Scientist: The target is a bacterial EthD domain-containing protein: MATLVALYKHPADPKAFDDYYTSTHAPLAKTLEGLRNYEISTGPVATPAGDSPYRLAAMLDFDSLDALKAALGSPHGQKVVGDLANFAQAGVDLLMFDTKPA

The starting nanobody, numbered sequentially along its chain, is: EVQLVESGGGLVKPGGSLRLSCAASGFTVSDYITAWFRQAPGKEREFVSKIDFDGNTYYADSVKGRFTISRDNAKNSLYLQMNSLRAEDTAVYYCARLSFLPELFGDIWGQGTLVTVSS

Structure prediction before any mutation:
Amino acid sequence: MATLVALYKHPADPKAFDDYYTSTHAPLAKTLEGLRNYEISTGPVATPAGDSPYRLAAMLDFDSLDALKAALGSPHGQKVVGDLANFAQAGVDLLMFDTKPA
Amino acid sequence: EVQLVESGGGLVKPGGSLRLSCAASGFTVSDYITAWFRQAPGKEREFVSKIDFDGNTYYADSVKGRFTISRDNAKNSLYLQMNSLRAEDTAVYYCARLSFLPELFGDIWGQGTLVTVSS
Repeated sequence: MATLVALYKHPADPKAFDDYYTSTHAPLAKTLEGLRNYEISTGPVATPAGDSPYRLAAMLDFDSLDALKAALGSPHGQKVVGDLANFAQAGVDLLMFDTKPA
Repeated sequence: EVQLVESGGGLVKPGGSLRLSCAASGFTVSDYITAWFRQAPGKEREFVSKIDFDGNTYYADSVKGRFTISRDNAKNSLYLQMNSLRAEDTAVYYCARLSFLPELFGDIWGQGTLVTVSS
């Protein structure tokens, strides 16, 4: 198993960010090849000390790190990654790793 | 197999015109950002022009108004129309497929075609 984590920084316009993510970006991302599970945070993304620099956390699961990379490298995956420029101007941290049961 | 093959280079006089072609195989040109770069002798490779998913075009200042990038989806090809050529346009011209996250996926390059602008 492998996971892509996207951590979106606080945008200049939170309503515009949320509207675009829900109406446009998430529908594109839902059709990534090999996607097994796709979850996003609800409410604030917090730390034990309070606020975090992030507006939204997204977690996308794939069968393997190779499958995740193949999805992002595909024509559709390139459109999904390229779409980040349309709403995530404040920045996004992308993290990818293999997973196993703990 | 993903390939880019440039053609159309040659010798041309200053003020002349030349059209470069880039035939793509193994991928659809409209699915990616595609571009032209060039490398003059003793210089680093430099950006010339690109065309994005939506067909928007971008040019280096040094070629703006003289060069036109286009693509033909039916032929799966990228083109560079070069007008009003100057001696400083002499270079090997490369066709490229650019990717988002290039550290992960890399860019794809052709082998290049030589353009010589000389009296």

All structures and changes in binding here are computed predictions, not laboratory measurements.

What happens with F100D, in the binder's CDR3?

Colleague: F100 lies against the target's helical residues Q78, V81 and G82, and makes a backbone hydrogen bond to Q78. Predicted binding is far weaker with aspartate, so the starting design stays the parent. The mutant has no reliable placement on the target, probably because a short, charged side chain cannot cover the nonpolar surface under the ring.

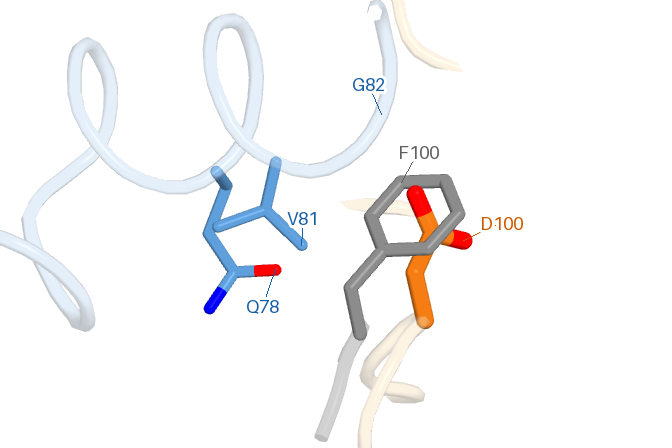
F100D, with the old side chain in gray, the new one in orange, and target residues Q78, V81 and G82 in blue. The close-ups each come from a single predicted structure, whose polar contacts are dashed; only those that persist from model to model count as bonds in the text.

Scientist: What about D31E, in CDR1?

Colleague: D31 touches the target's P75 and forms a salt bridge with its K79. The mutant is predicted to bind more tightly and becomes the parent. E31 still touches P75, but the salt bridge is gone, as is the contact between binder Y32 and target Q78. The contacts don't explain this gain.

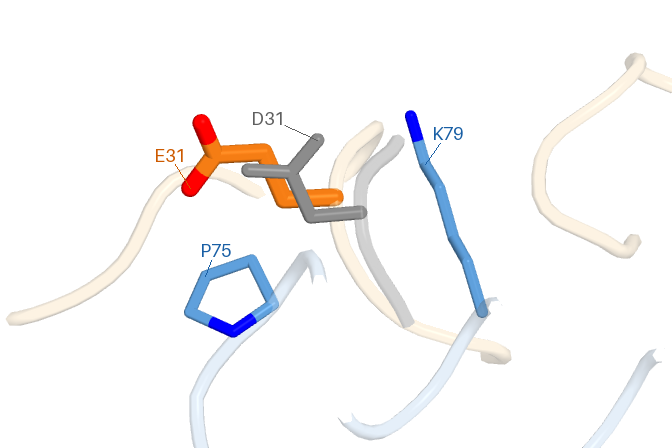
D31E beside target residues P75 and K79.

Scientist: How does L101I fare in CDR3?

Colleague: In this parent, L101 meets the target's V81 and, on a strand, L94. The mutant underperforms badly in silico and is dropped. No dependable binding arrangement emerges. Isoleucine is just as hydrophobic but branches closer to the backbone, which suggests that shape matters here.

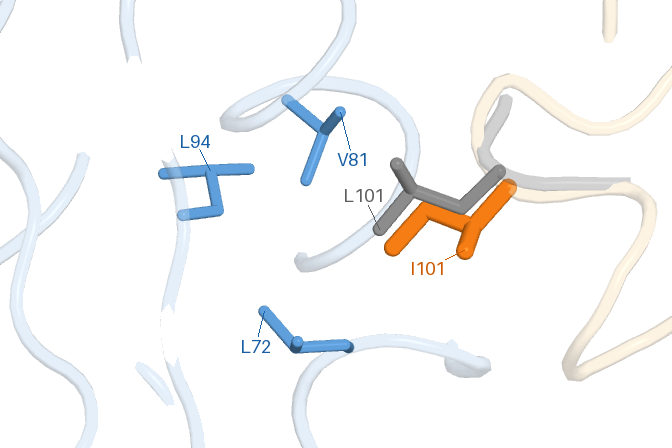
L101I with target residues L72, V81 and L94.

Scientist: And S99R, in the same loop?

Colleague: S99 only grazes the target's Q78. Arginine is predicted to be strongly deleterious, so serine stays. The complex becomes uncertain, perhaps because there is too little room for a long, charged side chain.

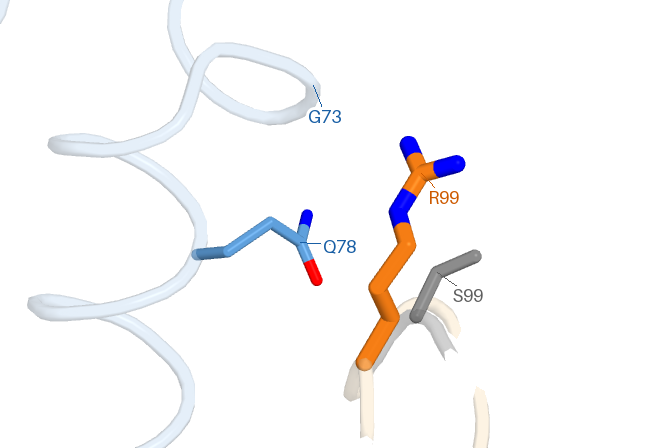
S99R near target residues G73 and Q78.

Scientist: What if E31D is combined with Y58D, in CDR2?

Colleague: E31 rests on the target's P75, while Y58 has no lasting contact with the target. Predicted binding is weaker, and neither substitution is kept. D31 touches P75, and D58 makes no stable contact either. The earlier comparison at position 31 suggests that returning to aspartate contributes, but it leaves the effect of Y58D unclear.

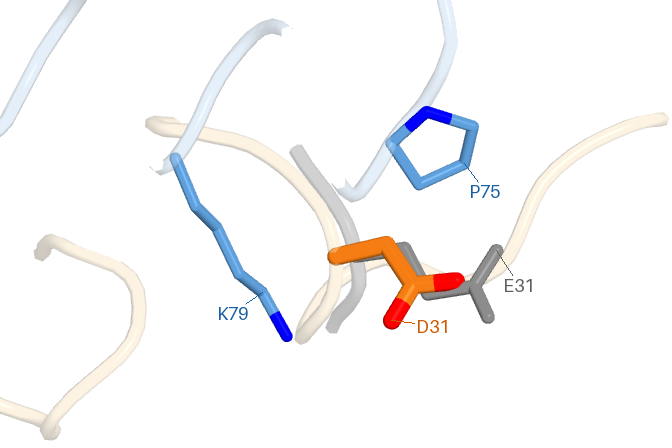
E31D with target residues P75 and K79.

Scientist: What does F100L do?

Colleague: It replaces the ring that covers the target's Q78, V81 and G82. This mutant is predicted to bind much more weakly, so the parent stands. It cannot be placed with confidence. Hydrophobicity alone seems insufficient: glycine leaves a helix surface open, and a broad, flat ring may fit over G82 better than leucine does.

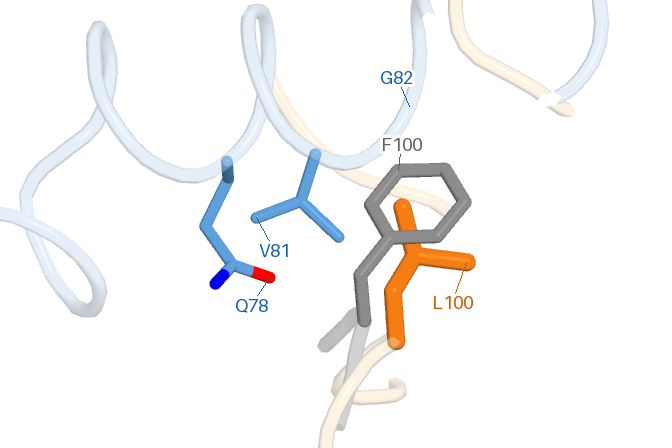
F100L against target residues Q78, V81 and G82.

Scientist: How about S30E and Y32W together, in CDR1?

Colleague: S30 has no persistent target contact, and Y32 leans on the target's P75. The pair is predicted to be beneficial, and both join E31 in the new parent. W32 reaches the target's Q78 as well as P75, while E30 finds no regular partner. The larger ring plausibly covers more of the helix, but neither substitution appears alone, so the credit can't be assigned.

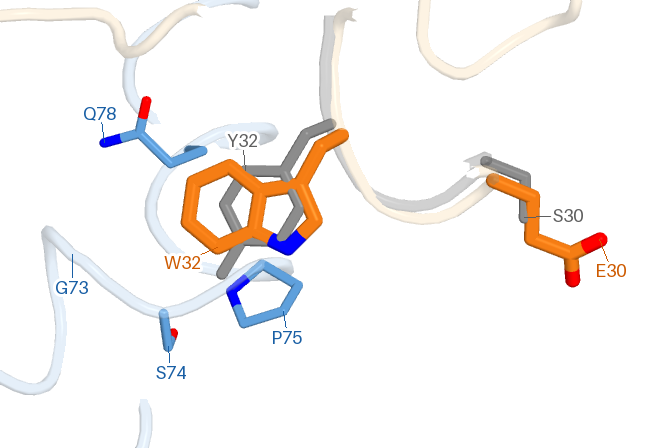
Y32W and S30E with target residues G73, S74, P75 and Q78.

Scientist: What comes of L101R on that parent?

Colleague: L101 still sits against the target's V81 and L94. With arginine, predicted binding is far weaker, and leucine is retained. There is no trustworthy complex to inspect, but putting a charge against these nonpolar side chains would probably cost favorable interactions with water and return little.

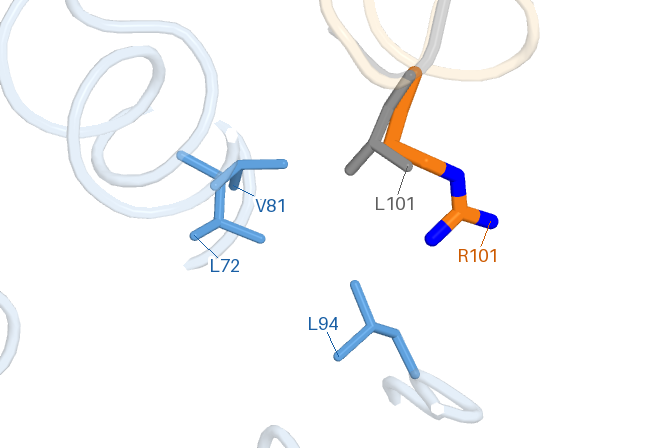
L101R beside target residues L72, V81 and L94.

Scientist: And L101G with F105Y, both in CDR3?

Colleague: L101 contacts the target's V81 and L94, and F105 lies along its helical residues K69, L72 and G73. The double mutant greatly underperforms the parent in silico and is set aside. Its position on the target is unresolved. Glycine removes a hydrophobic side chain and loosens the backbone, while tyrosine adds a hydroxyl that may be hard to bury. Either or both could be responsible.

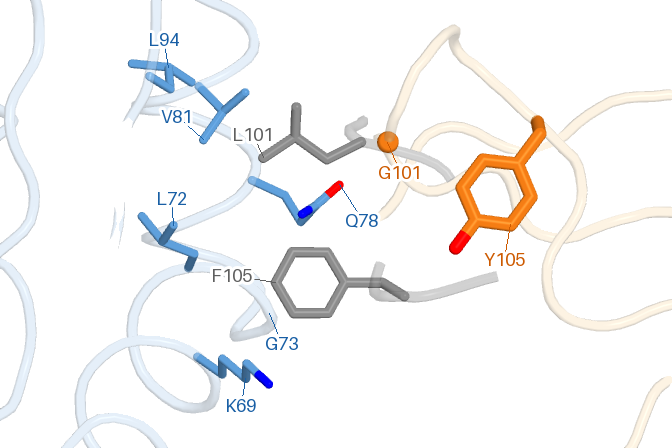
F105Y and L101G laid onto the earlier design's pose, with target residues K69, L72, G73, Q78, V81 and L94.

Scientist: What is the result of E31I?

Colleague: E31 has the target's P75 as its partner. Isoleucine is predicted to be highly deleterious, so glutamate remains. No convincing bound structure results, and the P75 contact doesn't explain why. Since both aspartate and glutamate allow a defined complex, this position may prefer a polar or acidic side chain.

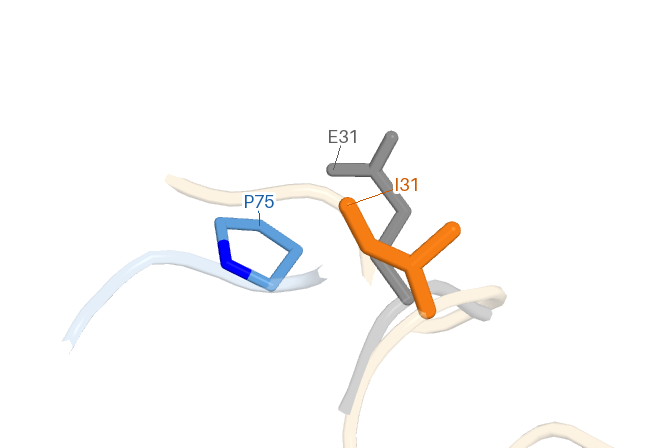
E31I laid onto the earlier design's pose, next to target residue P75.

Scientist: How does S99V compare with the parent?

Colleague: The parent's serine makes only glancing contact with the target's Q78. Predicted binding is stronger with valine, and this mutant becomes the parent. V99 now packs against Q78. Its compact, branched side chain probably fills a small space that serine leaves open and that arginine would overfill.

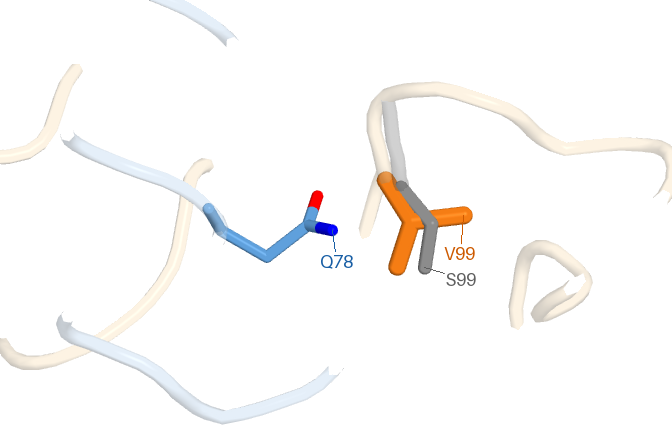
S99V beside target residue Q78.

Scientist: Then what about V99W?

Colleague: That replaces the valine nestled against the target's Q78. The mutant is predicted to bind far more weakly, so V99 is carried forward. With tryptophan there is no well-defined docking arrangement. Together with the arginine result, this points to a size limit at position 99.

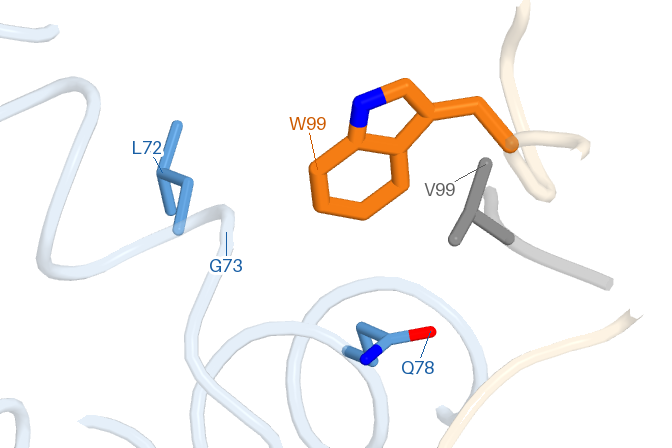
V99W with target residues L72, G73 and Q78.

Scientist: What happens with F105T?

Colleague: The F105 ring spans the target's K69, L72 and G73. Threonine underperforms by a wide margin in silico and isn't kept. The binding geometry becomes uncertain. A small, polar side chain probably cannot replace the ring's broad contact with that stretch of helix.

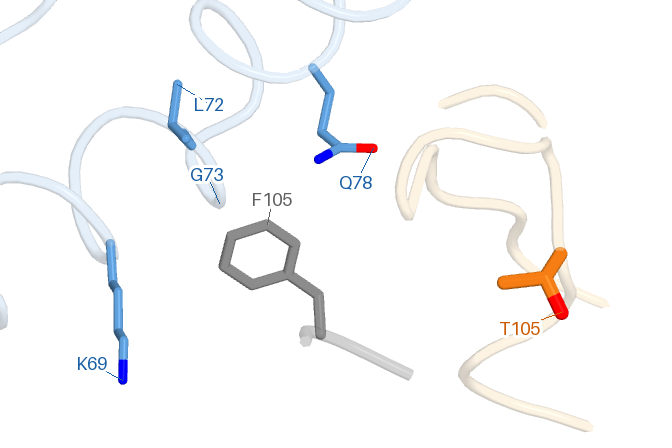
F105T laid onto the earlier design's pose, with target residues K69, L72, G73 and Q78.

Scientist: And next door in CDR3, L104E?

Colleague: L104 touches the target's K69 and the strand residue M96. The substitution is predicted to be strongly deleterious, leaving the parent unchanged. No reliable complex is found. Glutamate could in principle pair with lysine, but leucine probably uses the hydrocarbon part of K69 along with the methionine, a surface poorly suited to a carboxylate.

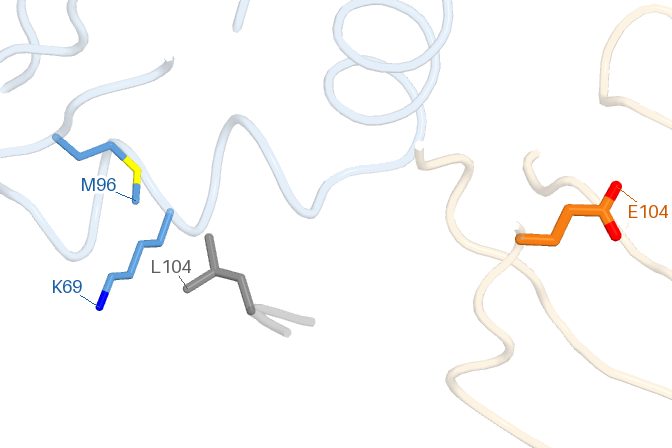
L104E laid onto the earlier design's pose, with target residues K69 and M96.

Scientist: How do W32L and F100R fare together?

Colleague: W32 covers the target's P75 and Q78, and F100 continues along the helix over Q78, V81 and G82. Predicted binding is much weaker, so both aromatics stay. The mutant has no credible placement. Losing both rings probably strips away much of the packing on this helix, although the separate effects can't be told apart.

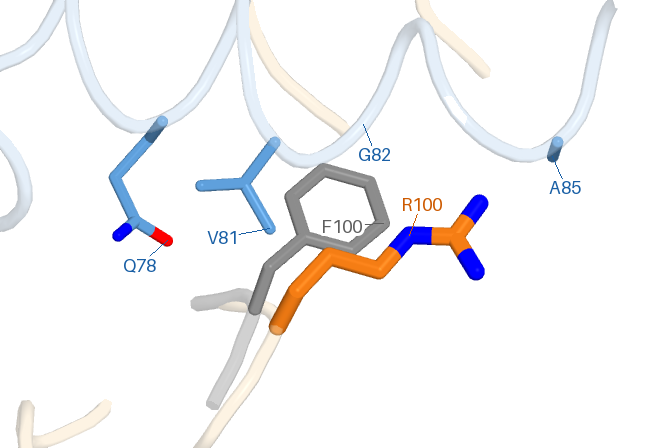
F100R near target residues Q78, V81, G82 and A85.

Scientist: What about V99T with F100L?

Colleague: V99 rests against the target's Q78. F100 has its backbone hydrogen bond to that residue and packs against Q78, V81 and G82. The mutant is predicted to bind much more weakly and is discarded. T99 makes a hydrogen bond to Q78, and L100 keeps the backbone bond but packs only against V81. Elsewhere, binder L101 gains contact with target L72, and binder L104 loses target K69. The new bond apparently fails to offset the lost packing. That fits the result for F100L alone, though threonine's own effect is unknown.

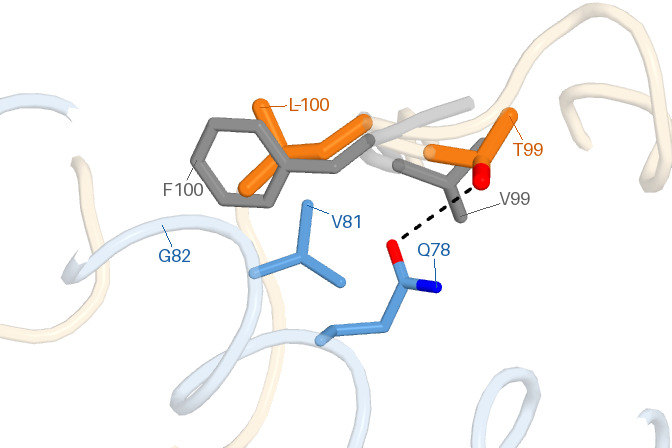
F100L and V99T with target residues Q78, V81 and G82.

Scientist: What does F105W do?

Colleague: It changes the ring lying on the target's K69, L72 and G73. Tryptophan is predicted to be highly deleterious, and the parent keeps phenylalanine. The mutant's bound position is unclear. Since threonine also fares poorly, the site seems to need phenylalanine's particular size and shape, with an indole perhaps too bulky.

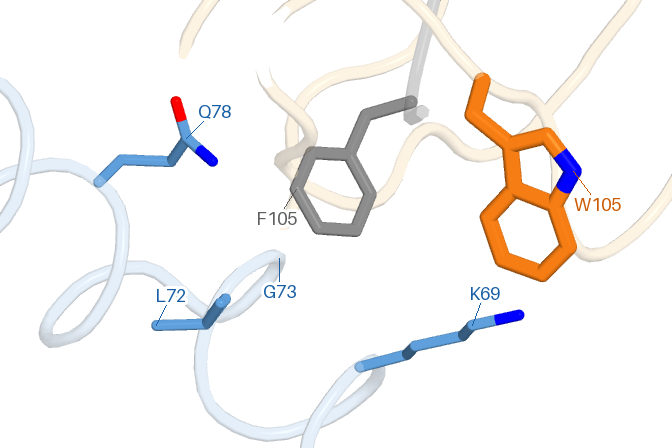
F105W beside target residues K69, L72, G73 and Q78.

Scientist: Which design is best overall?

Colleague: The one carrying S30E, D31E, Y32W and S99V. Its predicted binding is far stronger than the starting design's, and its interface is modelled with confidence. Its sequence is: EVQLVESGGGLVKPGGSLRLSCAASGFTVEEWITAWFRQAPGKEREFVSKIDFDGNTYYADSVKGRFTISRDNAKNSLYLQMNSLRAEDTAVYYCARLVFLPELFGDIWGQGTLVTVSS

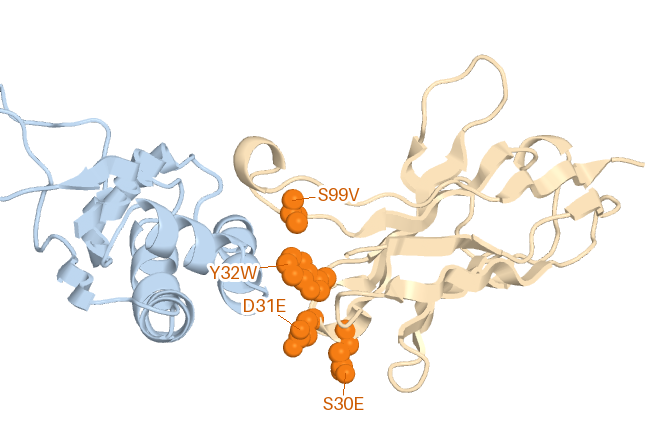
The whole final complex, with the target in pale blue, the binder in pale orange, and side chains that differ from the start as orange spheres.

Scientist: So what does this target want from a binder?

Colleague: The predictions favor a hydrophobic CDR3 closely fitted to the target's helical surface and nearby strand residues. They favor phenylalanine at binder position 100, over target Q78, V81 and G82 and with a backbone hydrogen bond to Q78, and again at 105, over target K69, L72 and G73. Leucine suits 101, against target V81 and L94, and also 104, against target K69 and M96. At 99, a compact valine beside target Q78 does best among the residues tried.

In CDR1, they favor glutamate at 31, next to target P75, and tryptophan at 32, across P75 and Q78, though the evidence for W32 comes paired with E30. The binder's F53, in CDR2, touches target Q78 and K79, but no mutant tests it.

The predictions argue against charges at 100, 101 and 104, large side chains at 99, and isoleucine at 31. Even the conservative substitutions F100L, L101I and F105W are strongly disfavored, so matching the shape of this surface appears to matter as well as matching its nonpolar character.